# Nanobody substitutions against a HigA family antidote protein

The target was the addiction module antidote protein of the HigA family from Photobacterium.

Target sequence: MKNKPVAVGIILKEEFLEPMGITIVMLSEAMGVHRNTVSAIVNGKNINVTQAVLLASALGTSSEFWLNLQHNVDLWNARKMFEEVSKNIQAFDVNSLISNGYQ

Starting nanobody, numbered sequentially along the chain: EVQLLESGGGLVQPGGSLRLSCAASGFPFEYYFMSWVRQAPGKGPEWVSGINPNDGSTYYARSVKGRFTISRDNSKNTLYLQMNSLRAEDTAVYYCARAPDLRLALNIDYGMRYRGQGTLVTVSS

Folding the sequences together gives this model.
Amino acid sequence: MKNKPVAVGIILKEEFLEPMGITIVMLSEAMGVHRNTVSAIVNGKNINVTQAVLLASALGTSSEFWLNLQHNVDLWNARKMFEEVSKNIQAFDVNSLISNGYQ
Amino acid sequence: EVQLLESGGGLVQPGGSLRLSCAASGFPFEYYFMSWVRQAPGKGPEWVSGINPNDGSTYYARSVKGRFTISRDNSKNTLYLQMNSLRAEDTAVYYCARAPDLRLALNIDYGMRYRGQGTLVTVSS
Repeated sequence: MKNKPVAVGIILKEEFLEPMGITIVMLSEAMGVHRNTVSAIVNGKNINVTQAVLLASALGTSSEFWLNLQHNVDLWNARKMFEEVSKNIQAFDVNSLISNGYQ
Repeated sequence: EVQLLESGGGLVQPGGSLRLSCAASGFPFEYYFMSWVRQAPGKGPEWVSGINPNDGSTYYARSVKGRFTISRDNSKNTLYLQMNSLRAEDTAVYYCARAPDLRLALNIDYGMRYRGQGTLVTVSS
């Protein structure tokens, strides 16, 4: 169906850091986080809401941009995990549970 | 690899119409603000139109509003510009450009960095 989406850190590196000459140290200082946090994002770690807001603030983008990119990664991973996880979990029969009180 | 490939340009008479296309690949097209930017011979680049990826809102430079219509098809990773009532002053190379949002899309230096190769539109008798 869809190809595996690009990690947020690849977009960050290729569209912002490299072309603008922004180092990991510079970005970490602007965001007010440890350089290891930025390095982890650049190397493909998922971002959370706080990090999306900090990236947006430092780089002059909307927060929605970073959140959409991460959400696309999360959806792809969730679809893959669902296939495996669902084999081991019996779903509730919601209709049956609702009906038992009257039958 | 990121690619933006514009097509549909050509020679047209004043008052005529053209439809430009931009095929996008190598990036998550559906999450980007997409724009058309043009550069007339001997002039600086000018932002023409844009479309918001989240709510589909469309934006136009005053010089083209009412004559041009921007649209996108996320299933085909394609951006379009329908240009009607063309004038001589619309003669330019038209570029497809991507940005995170409206603010960066309106930064012409940003748009020119993240653009395609362009398609030439010539409006003349």

The structures and binding effects described here were computed rather than measured, and are best read as plausible estimates.

## Trial 1: Y31F

Tyr31, in the nanobody's CDR1, lay against the target's Asn68 and Asn72. Removing its hydroxyl with Y31F was predicted to be harmless, and the starting design remained the current lead. Phe31 kept the same partners, suggesting that the hydroxyl contributed little. New contacts elsewhere, from binder Arg103 to target Gly60 and from binder Tyr110 to target Glu15, brought no net benefit.

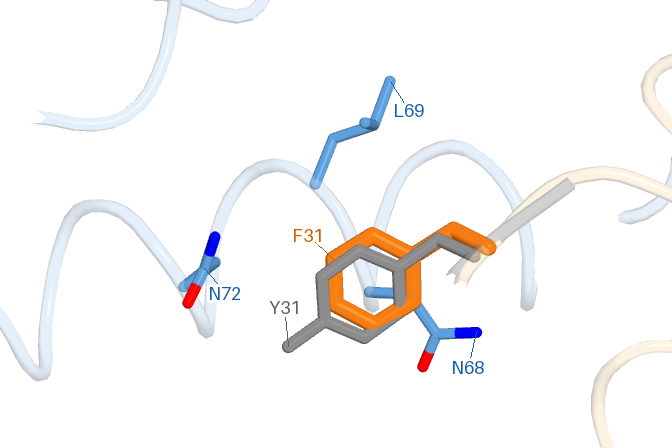
Y31F near target Asn68, Leu69 and Asn72, with the old side chain in gray, the new one in orange and the target's residues in blue. In every panel, a dashed line is a polar contact in that particular model; only those that persist from model to model count as bonds in the text.

## Trial 2: Y110M

Y110M put methionine in place of a CDR3 tyrosine that rested on the target's Met20. Computed binding went down. The variant could not be placed reliably on the target, so the cause was uncertain, though a flexible chain may have covered Met20 less well than a flat ring.

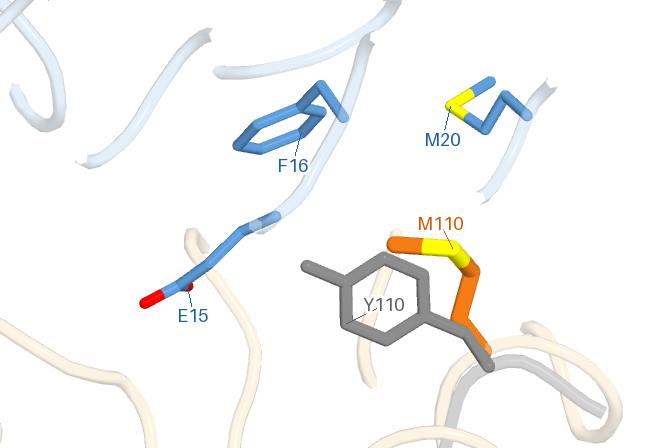
Y110M beside target Glu15, Phe16 and Met20.

## Trial 3: R98Y

Arg98 in CDR3 formed a salt bridge with Glu15, on a target helix. Exchanging it for tyrosine was predicted to weaken binding. No dependable arrangement of the complex emerged, plausibly because a neutral ring could not replace the positive charge paired with the carboxylate.

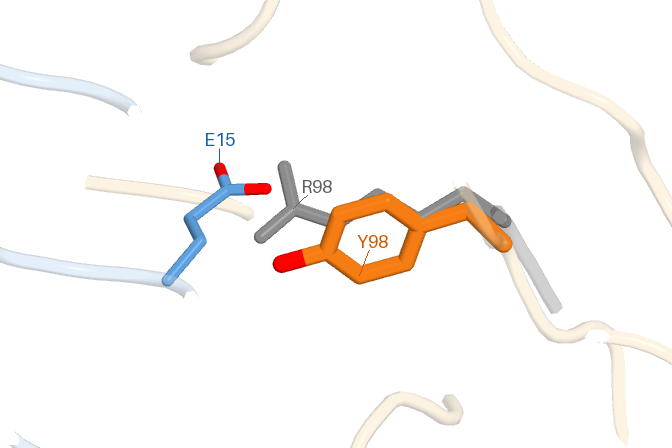
R98Y and the target's Glu15.

## Trial 4: P28V

Pro28 in CDR1 made nonpolar contact with the target's Leu69. With valine there, the design ranked worse, and its position on the target was uncertain. Since valine is also small and nonpolar, the loss may have reflected proline's shape or its restraint of the loop backbone.

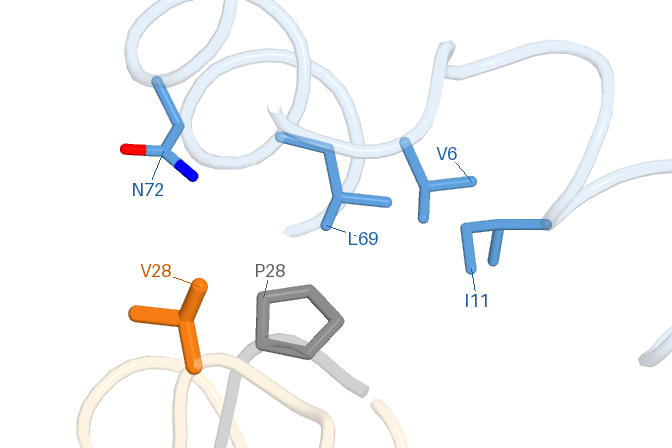
P28V among target Val6, Ile11, Leu69 and Asn72.

## Trial 5: R113S

R113S shortened a CDR3 arginine that leaned on the target's Pro19. The predicted effect was negative, and the new contacts could not be assigned. Serine may have been too short to reach the proline, although the loss of positive charge could also have mattered.

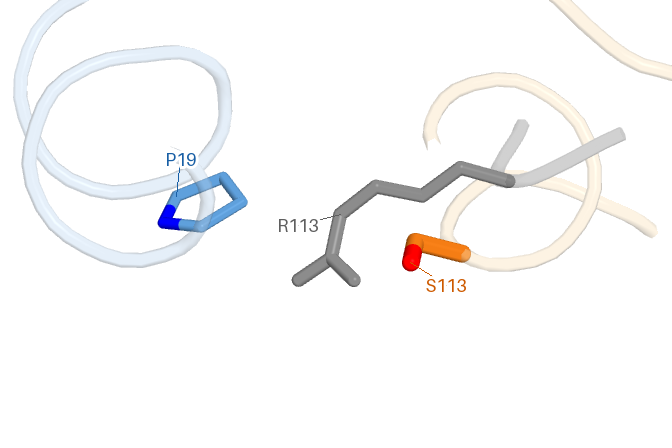
R113S next to target Pro19.

## Trial 6: N54S

Asn54 in CDR2 formed a hydrogen bond with the target's Asn68. Substituting serine left computed binding about the same, and the current lead was retained. Ser54 made no consistent contact with the target, which suggested that the hydrogen bond was dispensable when a small polar residue took over.

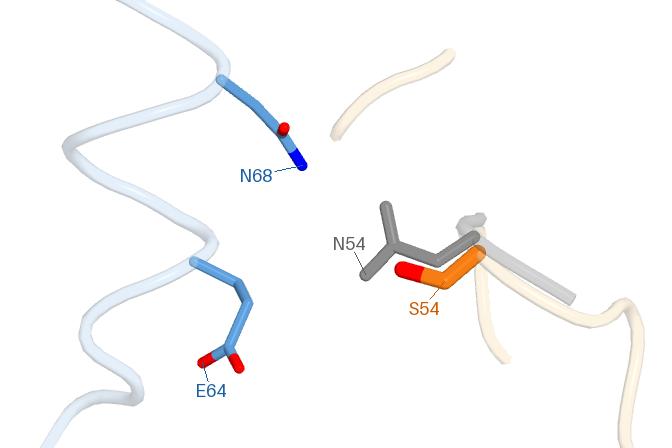
N54S with target Glu64 and Asn68.

## Trial 7: Y32F

Tyr32 in CDR1 was hydrogen-bonded to the target's Glu15 and pressed against both that residue and Phe65. Y32F, which kept the ring without its hydroxyl, was predicted to be harmful. The resulting geometry was unreliable, but so small a chemical change pointed to the bond with Glu15 as the likely loss.

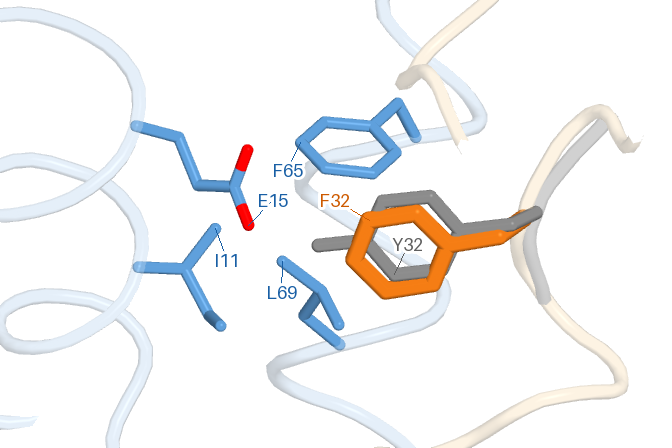
Y32F amid target Ile11, Glu15, Phe65 and Leu69.

## Trial 8: N54H

N54H replaced the CDR2 amide that bonded to target Asn68 with an imidazole ring. The variant ranked worse and had no well-defined binding mode. Serine had given up the same bond without penalty, so histidine's bulk or shape was the more probable difficulty.

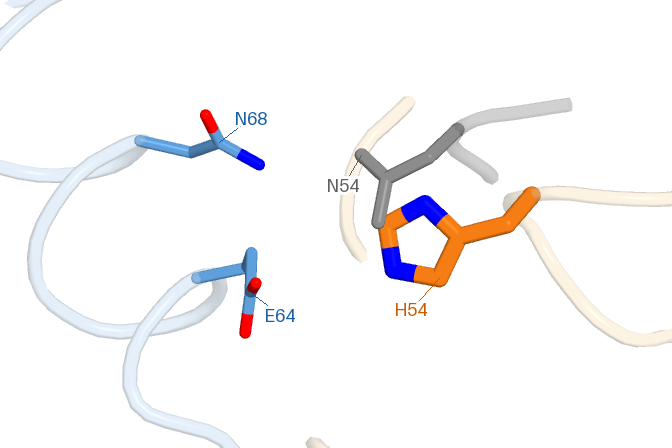
N54H beside target Glu64 and Asn68.

## Trial 9: D101L

Asp101 in CDR3 met a target loop, touching Thr61 and hydrogen-bonding to the backbone of Ser62. Leucine in its place was predicted to weaken binding, and no trustworthy complex was obtained. Although similar in shape, a leucine side chain cannot accept a hydrogen bond, which probably cost the nanobody an anchor on this loop.

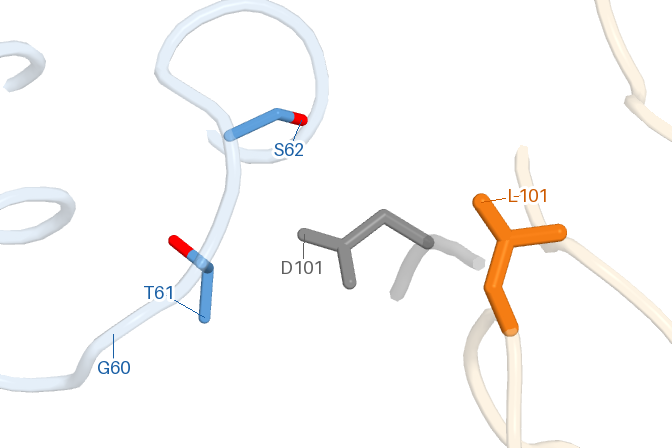
D101L laid onto the earlier design's pose, with target Gly60, Thr61 and Ser62.

## Trial 10: N54V

N54V placed a branched, nonpolar residue at the CDR2 position that bonded to target Asn68. Computed binding fell, and the docking became uncertain. Taken with the serine and histidine results, this suggested that the site suited compact polar residues, perhaps because they preserved the loop's shape.

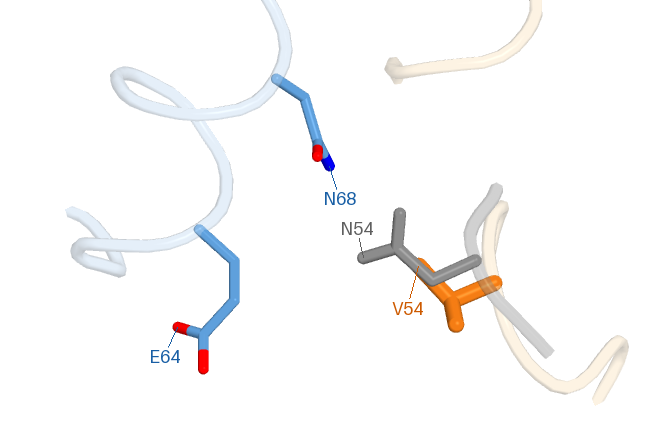
N54V near target Glu64 and Asn68.

## Trial 11: L104Y

Leu104 in CDR3 only grazed the target's Phe16, Gly60 and Thr61. With tyrosine substituted, the design ranked better and became the current lead.

Tyr104 settled against target Phe16, Met20, Leu59 and Thr61 and formed a hydrogen bond to the Leu59 backbone. The larger ring probably filled a mostly nonpolar space between helix and loop, while its hydroxyl could meet a polar partner there. Elsewhere, binder Arg103 came to rest on target Gly60, binder Tyr110 left target Met20, and binder Tyr114 lost its bond to the backbone of target Glu15.

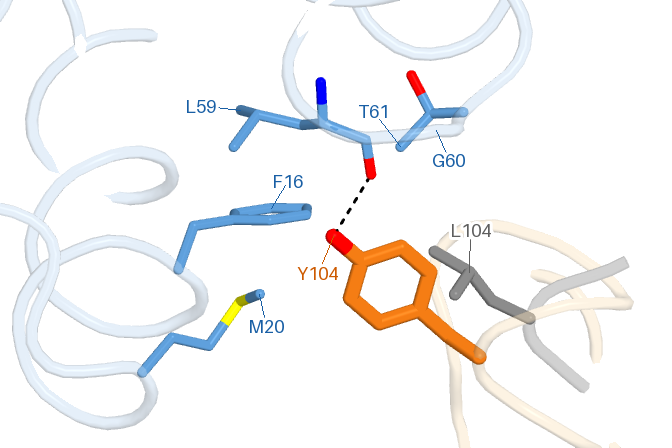
L104Y with target Phe16, Met20, Leu59, Gly60 and Thr61.

## Trial 12: P100L

Pro100 in CDR3 sat among the target's Phe16, Thr61 and Phe65. When it was changed to leucine, computed binding went down sharply, and no credible placement remained. The compact ring had probably fitted closely between the aromatic side chains, whereas leucine would have added bulk and loosened the backbone.

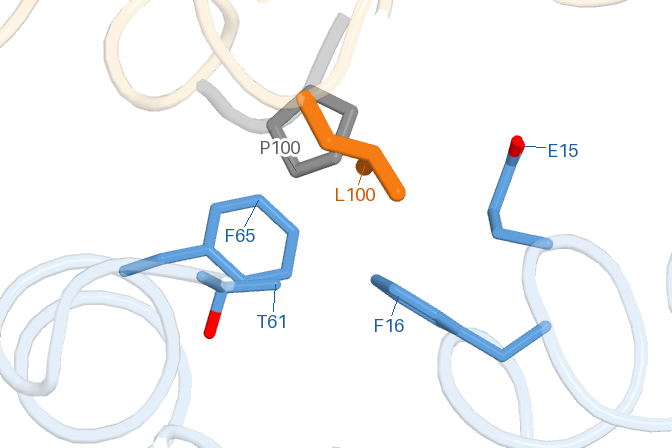
P100L among target Glu15, Phe16, Thr61 and Phe65.

## Trial 13: Y32L

In the current lead, Tyr32 bonded to target Glu15 and lay against target Phe65. Y32L removed both the hydroxyl and the aromatic ring, and the predicted effect was negative. Leu32 held no persistent contact with the target. It could not bond to the glutamate and was apparently ill-shaped to reach the phenylalanine.

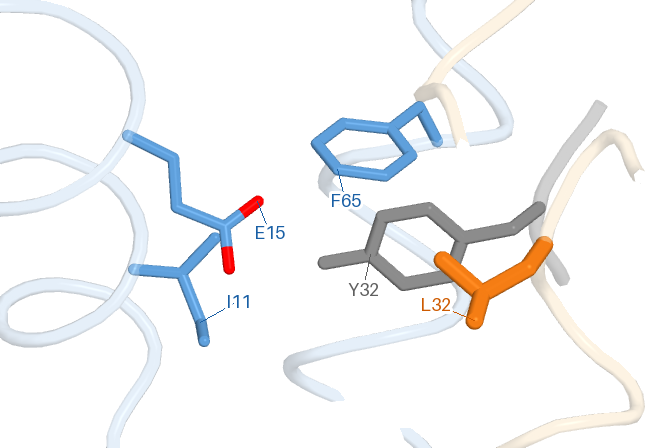
Y32L beside target Ile11, Glu15 and Phe65.

## Trial 14: Y32M

Y32M offered a long, flexible side chain where the same tyrosine met target Glu15 and Phe65. This variant ranked far worse, with its contacts unresolved. Reach alone seemed insufficient, since methionine supplies neither a rigid aromatic face nor a hydrogen bond donor.

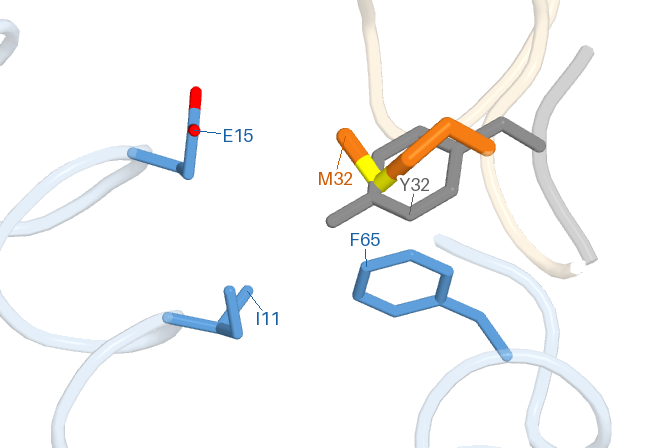
Y32M near target Ile11, Glu15 and Phe65.

## Trial 15: Y110N

In the current lead, CDR3 residue Tyr110 merely brushed the target's Glu15. Replacing it with asparagine was predicted to be helpful, and Y110N was carried forward alongside L104Y.

Asn110 had no regular partner on the target, so the contacts did not explain the gain. A smaller polar residue may have suited the loop once Tyr104 had taken over the contact with target Met20. Methionine had been tried at position 110 before that shift, so the opposite outcomes could reflect the background as well as the side chain.

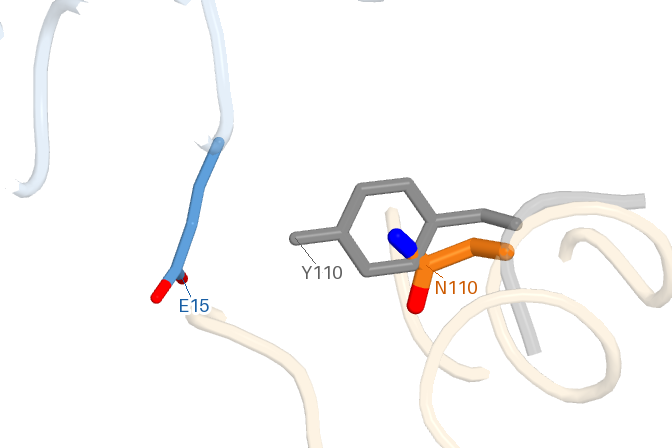
Y110N and the target's Glu15.

## Trial 16: Y32I

Binder Tyr32 still hydrogen-bonded to target Glu15 and lay against it and Phe65. Isoleucine at this position was predicted to weaken binding greatly, and the complex was poorly defined. Like phenylalanine, leucine and methionine, it lacked the hydroxyl, which was the likeliest shared cause. Branching close to the backbone may have added to the penalty.

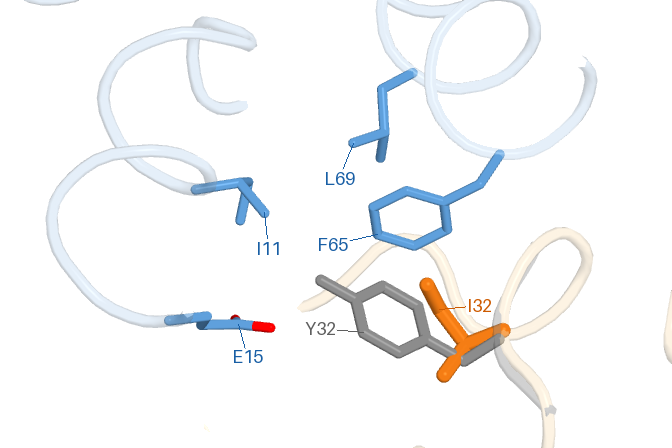
Y32I laid onto the earlier design's pose, with target Ile11, Glu15, Phe65 and Leu69.

## Trial 17: Y31V

Y31V exchanged the CDR1 ring lying on target Asn68 and Asn72 for a short, branched side chain. Computed binding went up greatly, and the variant became the current lead.

Val31 kept contact with target Asn68 and also met Phe65 and Leu69. Binder Pro28 gained contact with target Val6, binder Glu30 formed a hydrogen bond to target Asn72, and binder Arg103 settled against target Thr61. Valine probably fitted a hydrophobic patch on the helix that neither tyrosine nor phenylalanine had occupied, allowing neighboring residues to approach more closely.

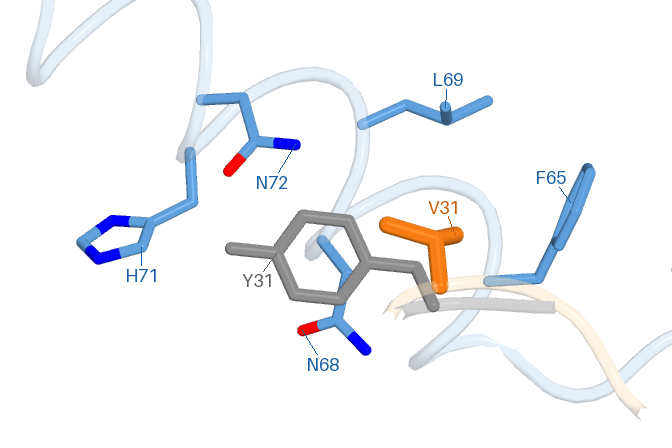
Y31V with target Phe65, Asn68, Leu69, His71 and Asn72.

## Trial 18: V31E

V31E introduced a negative charge where valine touched target Phe65, Asn68 and Leu69. The predicted effect was strongly negative.

Glu31 hydrogen-bonded to target Asn68 and Asn72 and lay against Asn68 and Leu69, but no longer met Phe65. Binder Glu30 lost its bond to target Asn72, while binder Asn54 and Arg103 lost their packing against target Glu64 and Thr61, respectively. Added contacts from binder Pro28, Tyr104 and Arg113 to target Leu69, Thr61 and Pro19, in that order, did not compensate. The new hydrogen bonds probably failed to repay the cost of drawing a carboxylate out of water beside a nonpolar patch.

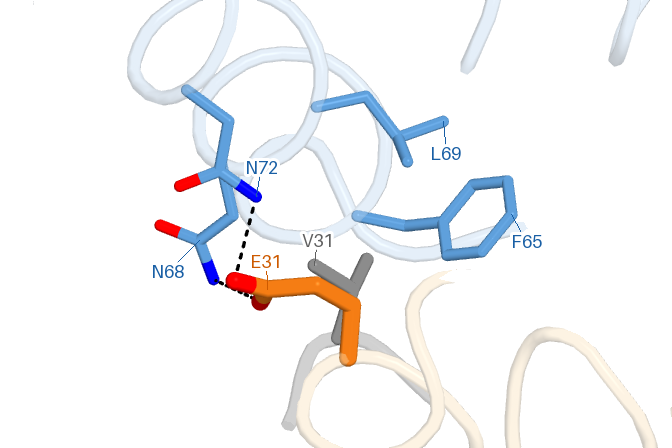
V31E among target Phe65, Asn68, Leu69 and Asn72.

## Trial 19: R103E

Arg103 in CDR3 lay along the target's Gly60 and Thr61 and hydrogen-bonded to their backbone. Reversing its charge with R103E produced a design that ranked far worse and could not be positioned with confidence. Arginine can donate hydrogen bonds to backbone carbonyls, whereas glutamate would probably have been repelled by those oxygens.

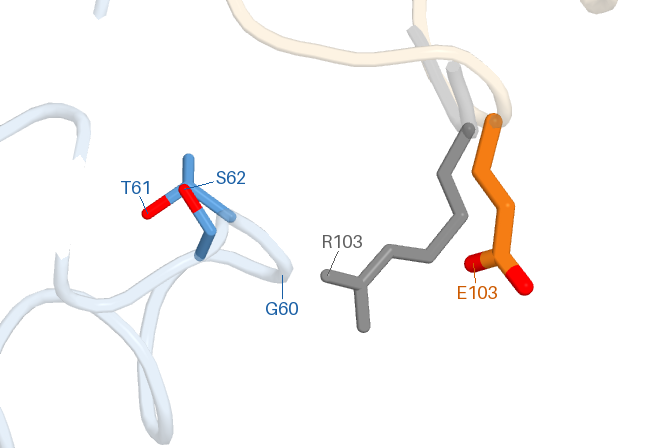
R103E laid onto the earlier design's pose, with target Gly60, Thr61 and Ser62.

## What the predictions favored

The best design combined Y31V, L104Y and Y110N. It ranked far better than the starting nanobody, and its interface was predicted with confidence.

Final sequence: EVQLLESGGGLVQPGGSLRLSCAASGFPFEVYFMSWVRQAPGKGPEWVSGINPNDGSTYYARSVKGRFTISRDNSKNTLYLQMNSLRAEDTAVYYCARAPDLRYALNIDNGMRYRGQGTLVTVSS

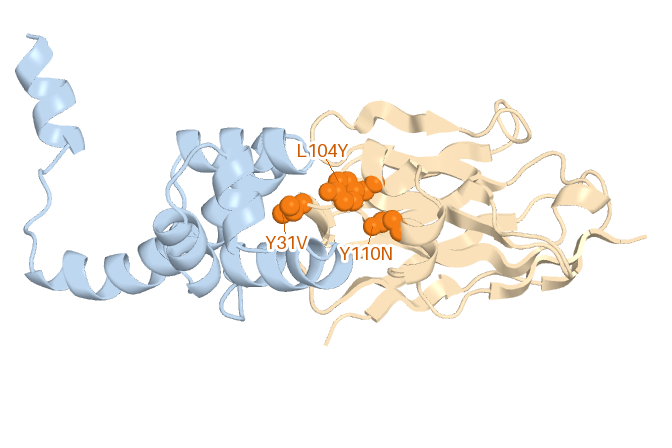
The whole final complex, with the target in pale blue, the binder in pale orange and the side chains that differ from the start as orange spheres.

The predictions favored side chains sized to the target's nonpolar surface. A small hydrophobic residue at binder position 31 suited target Phe65 and Leu69, proline at 100 fitted against Phe16 and Phe65, and tyrosine at 104 covered Phe16 and Leu59 while bonding to the backbone. Proline was also preferred to valine at 28.

The key polar contacts appeared to need specific chemistry. Target Glu15 was best served by the hydroxyl of binder Tyr32 and the charge of Arg98, and the target backbone from Gly60 to Ser62 by binder Arg103 as a donor and Asp101 as an acceptor. Compact polar residues suited binder position 54 and, with Tyr104 present, position 110. Arginine outranked serine at 113 in the starting design.

The predictions argued against an aromatic ring or a negative charge at binder position 31, bulky or nonpolar residues at 54, added bulk at 100, and substitutions that stripped Glu15 or the target loop of these polar partners.